The target is a KOW domain-containing protein from Bacteroidales, or possibly one domain of it.

Target sequence: MATAKFKTNDRVTIVSNSLQPQYKGKVGKIKKVYASFSDNDAEEREFFYRVEVDNTVLKGIACDSDLQPA

Starting nanobody, numbered sequentially along the chain: QVQLVETGGGSVQAGDSLTLSCAASERLVGLYIVGWYRQVPGKEREPVAALRVEGGTTNYADSVEGRFTISRDNAKNTMYLRMSSLKPEDTAVYYCAAILRTRGGGLLLYWGQGTQVTVSS

A model of the two together, with the target as the first chain:
Amino acid sequence: MATAKFKTNDRVTIVSNSLQPQYKGKVGKIKKVYASFSDNDAEEREFFYRVEVDNTVLKGIACDSDLQPA
Amino acid sequence: QVQLVETGGGSVQAGDSLTLSCAASERLVGLYIVGWYRQVPGKEREPVAALRVEGGTTNYADSVEGRFTISRDNAKNTMYLRMSSLKPEDTAVYYCAAILRTRGGGLLLYWGQGTQVTVSS
Repeated sequence: MATAKFKTNDRVTIVSNSLQPQYKGKVGKIKKVYASFSDNDAEEREFFYRVEVDNTVLKGIACDSDLQPA
Repeated sequence: QVQLVETGGGSVQAGDSLTLSCAASERLVGLYIVGWYRQVPGKEREPVAALRVEGGTTNYADSVEGRFTISRDNAKNTMYLRMSSLKPEDTAVYYCAAILRTRGGGLLLYWGQGTQVTVSS
């Protein structure tokens, strides 16, 4: 069973953000977790995250590789 | 900016069928993932069906598999959710969703306004 790497309210470090590069290296908080699926396994889900930094919700959504544990 | 407009919601009886439509302001072939979520009051939106645009792979929530079918008409920039054998548990607001991947690899998530589906016993 696939589970999300992060959950709501987890603190994360932003490893990359091409839409808003100024947030690279900042610590944020997970606001929402969205499930989808991977293109190679219908039983495996792909997860995306809405992230907030200093009370600002970031413009795009992040994938696992955009984030790491804070 | 991707605009999504859902239509086709309504009230039906258990066992009935209903097809939802989602018209997109951008060509569907230019999107990464398209799909449907639903929300019951007091709960978070949950995924119902998704389609990876490249390759056409589909995925369904366990609760709807075998009953619901996601499809698309690229010429009309419209995707569909055909719902059959509807149950009262399928009552929810249904949202069309799309993920656009930008040239730099960023991901943008867009939502429609939602359409109500009510299934009576």

All structures and binding outcomes here are computed predictions, and none has been measured.

## Trial 1: CDR3 position 106

Changing the binder's Gly106 to Val is strongly disfavored by the calculation. In the starting design, the first reference, the glycine backbone hydrogen-bonds to target Ser18. With valine, the nanobody cannot be placed reliably on the target. A side chain that branches so near the backbone may be incompatible with the loop's shape.

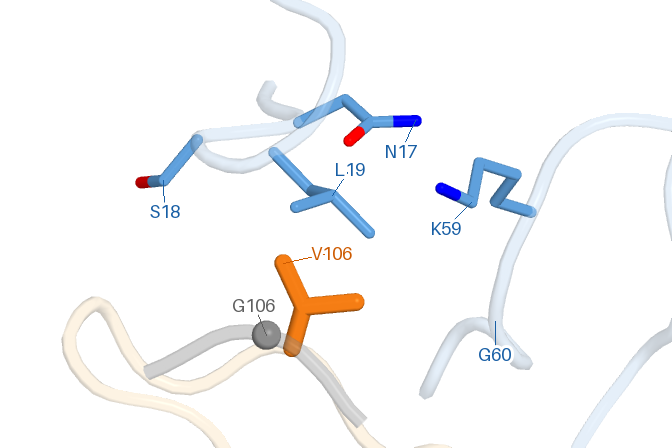
Gly106 to Val near target Asn17, Ser18 and Leu19, with the old side chain gray, the new one orange and target residues blue. Here and below, any dashes link polar atoms that lie close in one sampled model; some don't hold up in repeat predictions, and the text doesn't count them.

## Trial 2: Positions 33 and 105

Ile33 to Phe in CDR1, combined with Gly105 to Ser in CDR3, comes out behind in the prediction. Isoleucine rests against target Phe48, whereas phenylalanine finds no lasting partner. Serine only grazes target Ser18, as glycine does. The lost hydrophobic contact is the likelier cause, though the edits are not tested apart.

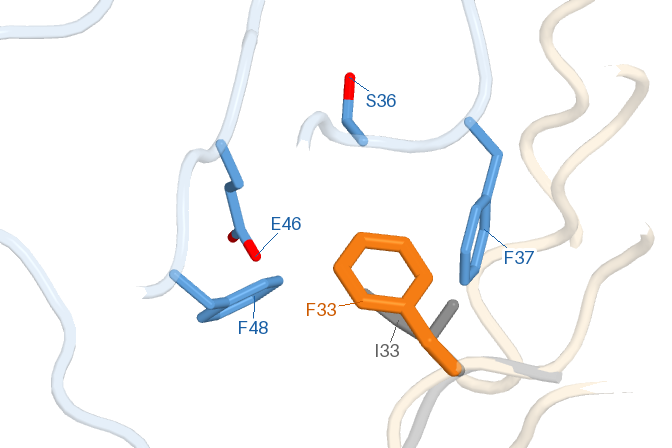
Ile33 to Phe, with target Phe37, Glu46 and Phe48.

## Trial 3: CDR3 position 105

With Gly105 to Arg, the nanobody is predicted to bind much worse. Arginine merely brushes target Ser18, and binder Tyr32 loses its hydrogen bond to target Glu46. The long, charged side chain gains no partner and may shift how the binder sits.

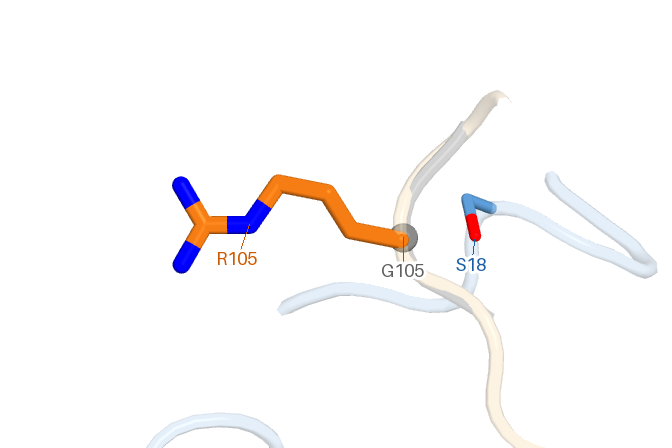
Gly105 to Arg beside target Ser18.

## Trial 4: CDR3 position 99

Ile99 to Val is predicted to diminish binding. The binder's isoleucine spans target Phe48 and Ile61, while valine, a carbon shorter, reaches only Ile61. This hydrophobic patch seems to reward reach as well as nonpolar character.

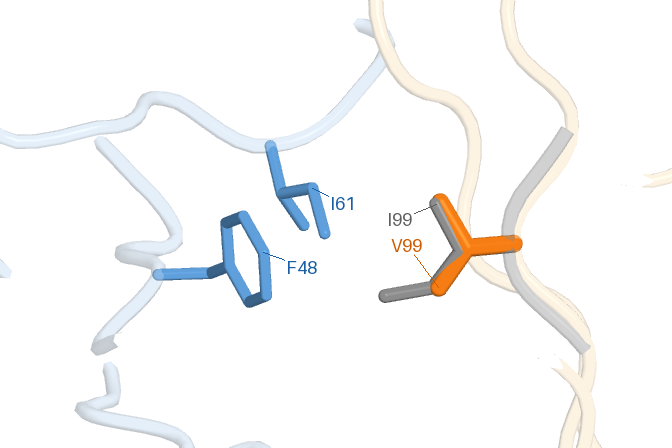
Ile99 to Val, with target Phe48 and Ile61.

## Trial 5: CDR1 position 30

Gly30 to Asn leaves predicted binding about the same. Neither residue has a steady contact with the target. Binder Tyr32 now leans on target Phe48, but to no clear benefit, and the edit is not kept.

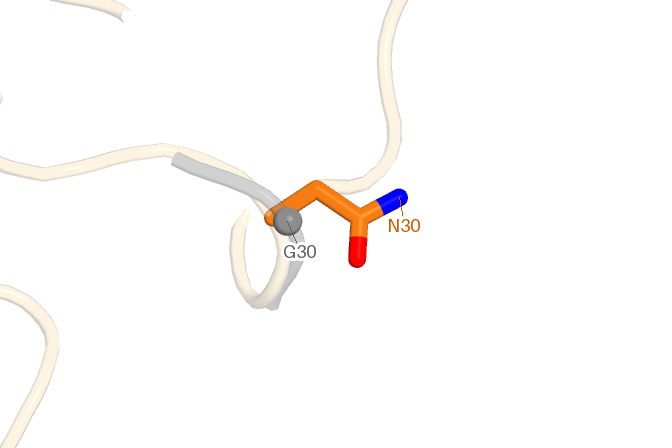
Gly30 to Asn, with no target residue close enough to show.

## Trial 6: CDR2 position 51

The calculation is essentially indifferent to Leu51 to Arg. Neither side chain engages the target consistently, which may be why even a switch from hydrophobic to charged is tolerated. The starting design remains the reference.

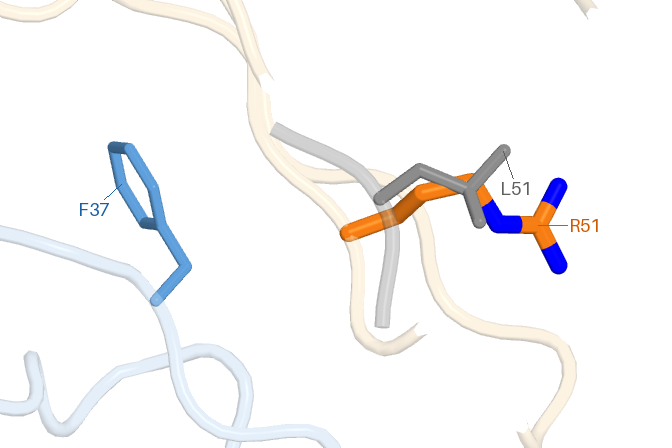
Leu51 to Arg, with target Phe37.

## Trial 7: Positions 52 and 107

Together, Arg52 to Lys in CDR2 and Leu107 to Ile in CDR3 come out far behind in the prediction. In the reference, the arginine forms a salt bridge with target Asp39. The leucine lies against target Phe48 and Ile61, and its backbone hydrogen-bonds to that of Ile61. Although both edits look conservative, no dependable complex emerges, and the blame cannot be assigned to either alone.

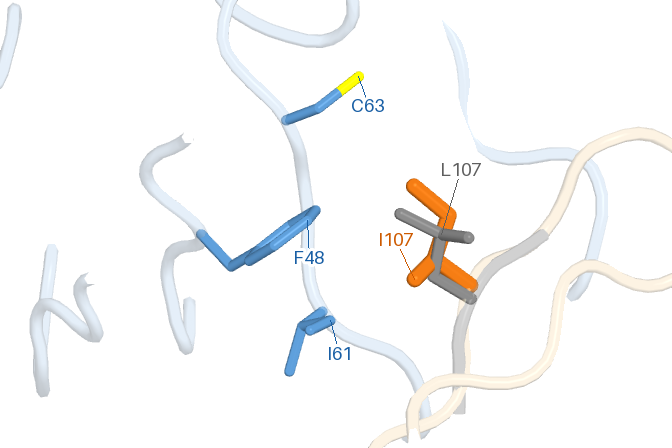
Leu107 to Ile, with target Phe48, Ile61 and Cys63.

## Trial 8: CDR3 positions 105 and 106

Gly105 to Ser with Gly106 to Trp is predicted to boost binding. The glycines reach only target Ser18. Tryptophan now nestles among target Asn17, Leu19, Val51, Asp66 and the stretch from Leu58 to Ala62. Its ring nitrogen donates a hydrogen bond to the backbone of target Ser16, and its own backbone bonds to Asp66. Serine hydrogen-bonds to target Ser18 and the Asn17 backbone, although binder Gly104 gives up its bond to Ser18.

Serine adds no such bonds in trial 2, so the large ring plausibly anchors the loop in a partly hydrophobic pocket and brings its neighbor into position. This design becomes the reference.

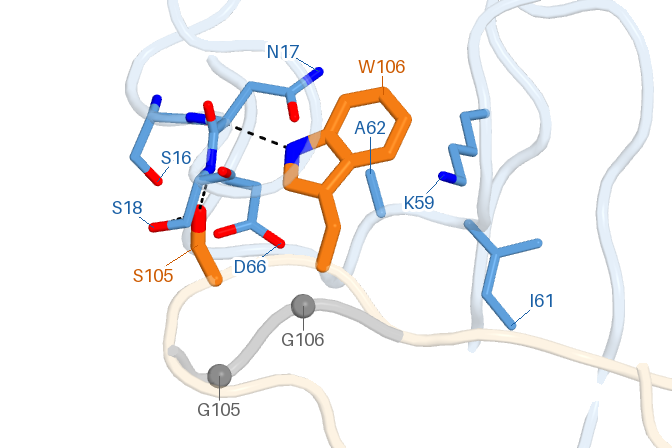
Gly105 to Ser and Gly106 to Trp, with target Ser16, Asn17, Ser18, Ile61 and Asp66.

## Trial 9: CDR3 position 107

Leu107 to Ser comes out level with the reference in the prediction. Serine loses touch with target Phe48 and Cys63 but stays against Ile61, keeping the bond between their backbones. New contacts elsewhere, including a salt bridge from binder Arg101 to target Glu46, may offset the loss. Leucine is retained.

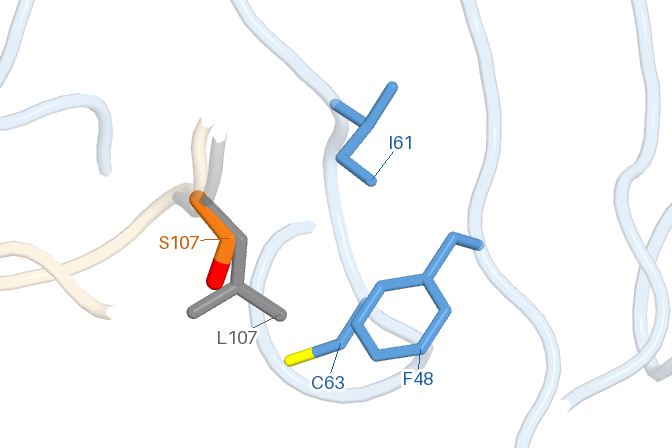
Leu107 to Ser, with target Phe48, Ile61 and Cys63.

## Trial 10: CDR3 position 105

The calculation disfavors Ser105 to Leu. Serine's hydrogen bonds to target Asn17 and Ser18 give way to simple contact with target Asp66, and binder Trp106 loses its backbone bond to that aspartate. With no hydroxyl to offer, leucine appears poorly matched to this polar spot.

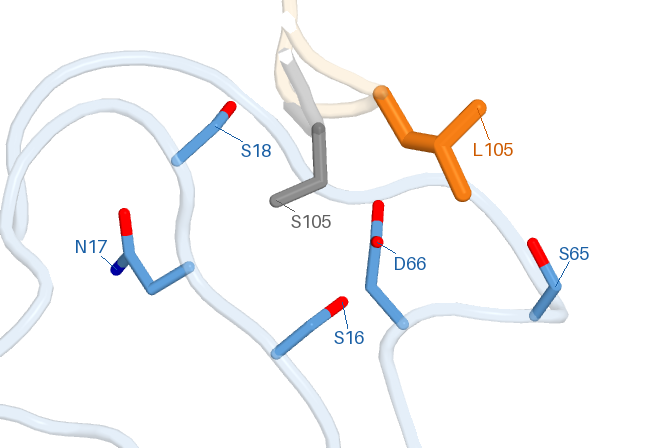
Ser105 to Leu, with target Asn17, Ser18 and Asp66.

## Trial 11: CDR2 position 57

Thr57 to Lys comes out ahead in the prediction. Threonine only skims target Asp39, and lysine holds no steady contact, so direct contacts do not explain the gain. Nearby, binder Asn59 acquires a hydrogen bond to the backbone of target Phe37 and touches Ser38. A positive charge may also suit the acidic target loop carrying Asp39 and Asp41. Lys57 joins the reference.

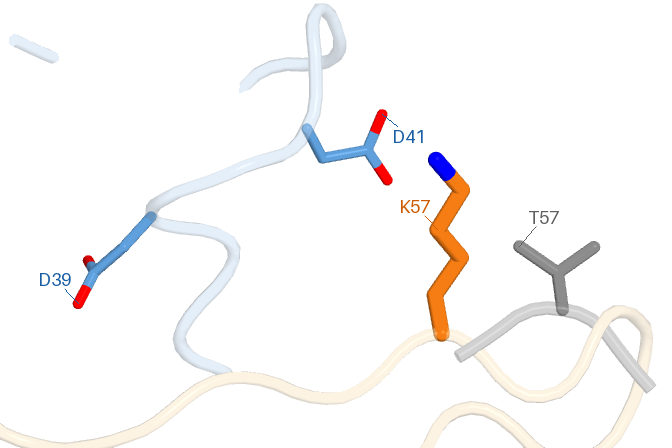
Thr57 to Lys, with target Asp39 and Asp41.

## Trial 12: CDR3 position 106

Trp106 to Leu is predicted to diminish binding sharply. Leucine still meets target Leu19, Ile61 and some of their neighbors, but no longer reaches Val51 or Leu58. The position's hydrogen bonds to target Ser16 and Asp66 also vanish. Hydrophobicity alone seems unable to replace the indole's size and hydrogen bonding.

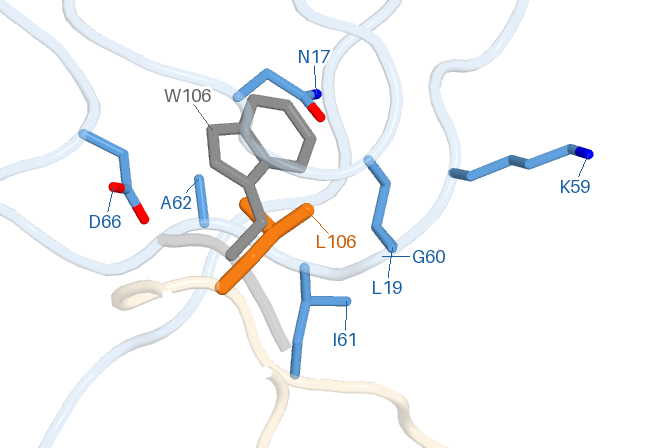
Trp106 to Leu, with target Leu19, Ile61 and Asp66.

## Trial 13: Positions 32 and 105

A design carrying Tyr32 to Ser in CDR1 and Ser105 to Asn in CDR3 is predicted to bind worse. The short serine at 32 loses tyrosine's hydrogen bond to target Glu46. Asparagine trades the bonds to target Ser16, Asn17 and Ser18 for a link to target Ser65. Both positions stay polar yet lose their partners, and either loss could be responsible.

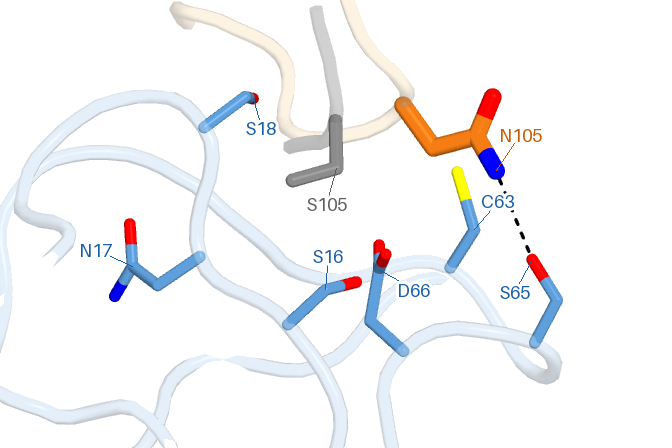
Ser105 to Asn, with target Ser16, Asn17, Ser18 and Ser65.

## Trial 14: CDR3 positions 105 and 108

Pairing Ser105 to Thr with Leu108 to Ser is heavily disfavored by the calculation. Threonine keeps a hydroxyl and preserves the bonds to target Ser16, Asn17 and Ser18. Serine at 108, however, loses leucine's contact with target Leu19 and Lys59, and binder Asn59 drops its bond to target Phe37. Suspicion falls on the missing leucine, though that edit is not isolated.

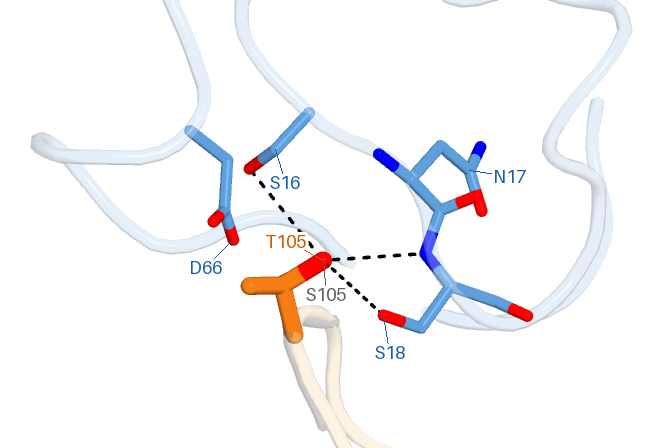
Ser105 to Thr, with target Ser16, Asn17 and Ser18.

## Trial 15: CDR2 position 59

Asn59 to Phe comes out behind in the prediction. The ring lies along target Phe37, Ser38 and Asp39 but cannot reproduce asparagine's hydrogen bond to the Phe37 backbone. Binder Ile33 also parts from target Phe48, and binder Ile99 from target Ile61. The added surface apparently fails to repay these losses.

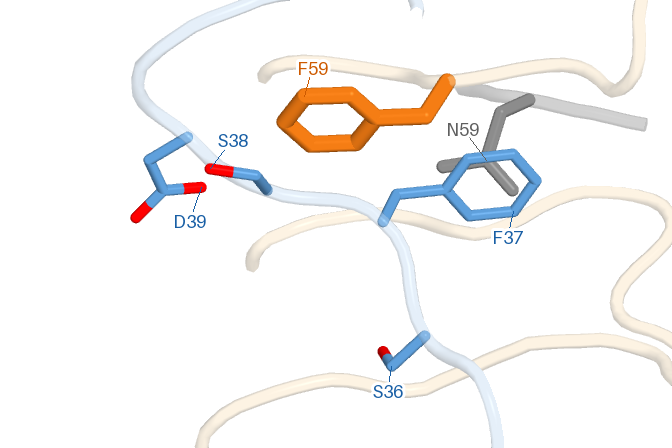
Asn59 to Phe, with target Phe37, Ser38 and Asp39.

## Trial 16: CDR3 position 106

With Trp106 to Phe, the nanobody is predicted to bind worse. Phenylalanine retains much of the pocket, including target Leu58 and the bond to Asp66, but misses Val51, Gly60 and the bond to Ser16. The setback is milder than with leucine, suggesting that an aromatic ring does part of tryptophan's job.

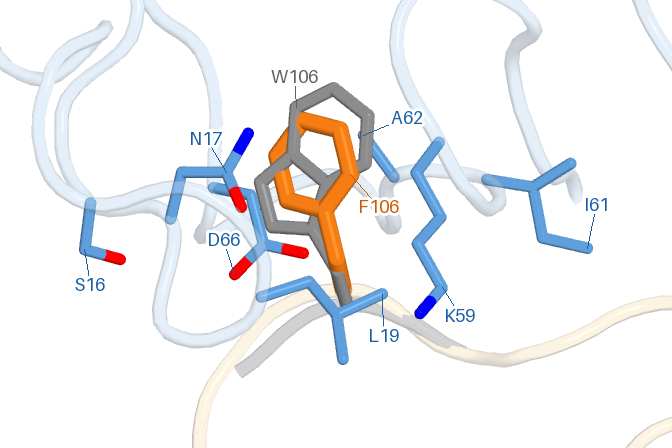
Trp106 to Phe, with target Ser16, Leu19, Ile61 and Asp66.

## Trial 17: CDR3 positions 106 and 108

The calculation strongly disfavors Trp106 to Arg together with Leu108 to Asn. In the reference, tryptophan fills its pocket while leucine covers target Leu19 and Lys59. The edited binder has no trustworthy bound arrangement to inspect. Putting charged and polar groups in place of both hydrophobic side chains probably deprives CDR3 of its hold.

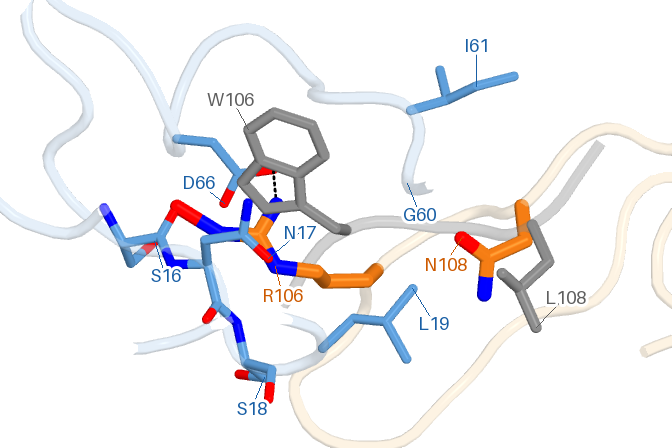
Trp106 to Arg and Leu108 to Asn, with target Leu19, Ile61 and Asp66.

## Trial 18: CDR2 position 52

Arg52 to Phe is favored by the calculation. In the current reference, arginine's salt bridge is with target Glu46. Phenylalanine gives that up to settle against target Phe37, Ser38 and Asp39. Binder Lys57 now hydrogen-bonds to the backbones of target Asp39 and Asn40, while binder Asn59 loses its bond to target Phe37. The flat ring and the newly engaged lysine seem to outweigh the losses, and this design becomes the reference.

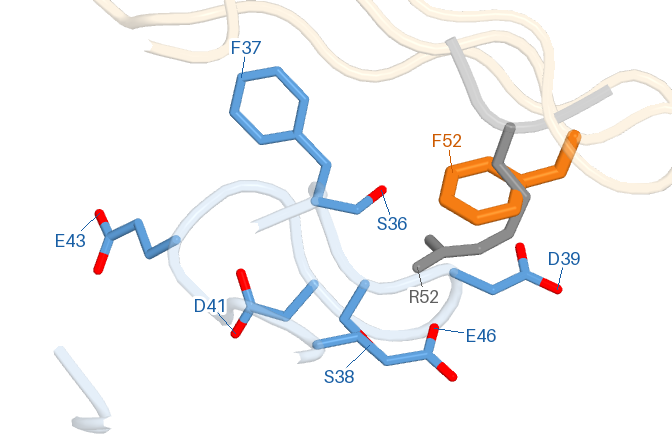
Arg52 to Phe, with target Phe37, Ser38, Asp39 and Glu46.

## Trial 19: CDR3 positions 104 and 106

Gly104 to Leu plus Trp106 to Val comes out far behind in the prediction. In the reference, glycine scarcely meets target Ser18, whereas tryptophan is deeply engaged. After the edits, no reliable complex is found. Valine at 106 has that effect alone in trial 1, so it may suffice here, leaving the role of Leu104 unknown.

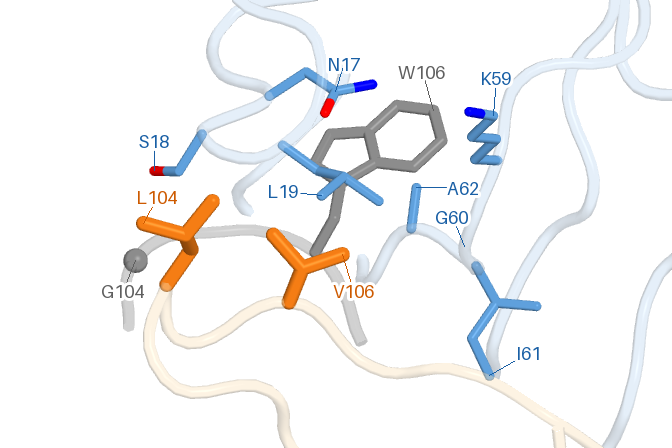
Gly104 to Leu and Trp106 to Val, with target Ser18, Leu19 and Ile61.

## The resulting design

The best design overall is the reference from trial 18, which carries Arg52 to Phe, Thr57 to Lys, Gly105 to Ser and Gly106 to Trp. It is predicted to bind far better than the starting nanobody, and its interface is modelled with confidence.

Final sequence: QVQLVETGGGSVQAGDSLTLSCAASERLVGLYIVGWYRQVPGKEREPVAALFVEGGKTNYADSVEGRFTISRDNAKNTMYLRMSSLKPEDTAVYYCAAILRTRGSWLLLYWGQGTQVTVSS

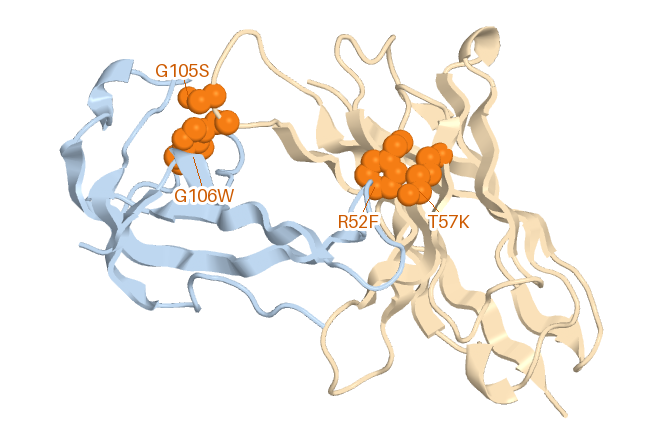
The final complex, with the target pale blue, the binder pale orange and the changed side chains as orange spheres.

## What this target wants from a binder

The predictions most clearly favor tryptophan at binder position 106, where it fills the pocket lined by target Leu19, Val51, Leu58 and Ile61 and bonds to the Ser16 backbone. At 105 they favor a small hydroxyl side chain facing target Ser16 to Ser18. Hydrophobic binder residues support this pair: Ile99 reaches target Phe48, and Leu108 probably helps near target Lys59. At binder position 107, the backbone bond to target Ile61 may matter more than side-chain size.

Along the target stretch from Phe37 to Asn40, the preferred binder combination is an aromatic Phe52, a positive Lys57 and a hydrogen-bonding Asn59. Binder Tyr32 keeps its bond to target Glu46. Binder Tyr37, Leu109 and Trp111 meet target Tyr34 or Ala35, though no trial tests them.

The predictions argue against replacing the binder's Trp106, placing leucine or arginine at 105, shortening Ile99 or exchanging Asn59 for phenylalanine. The edits at 30 and 51, which lack steady target contacts, bring no predicted gain.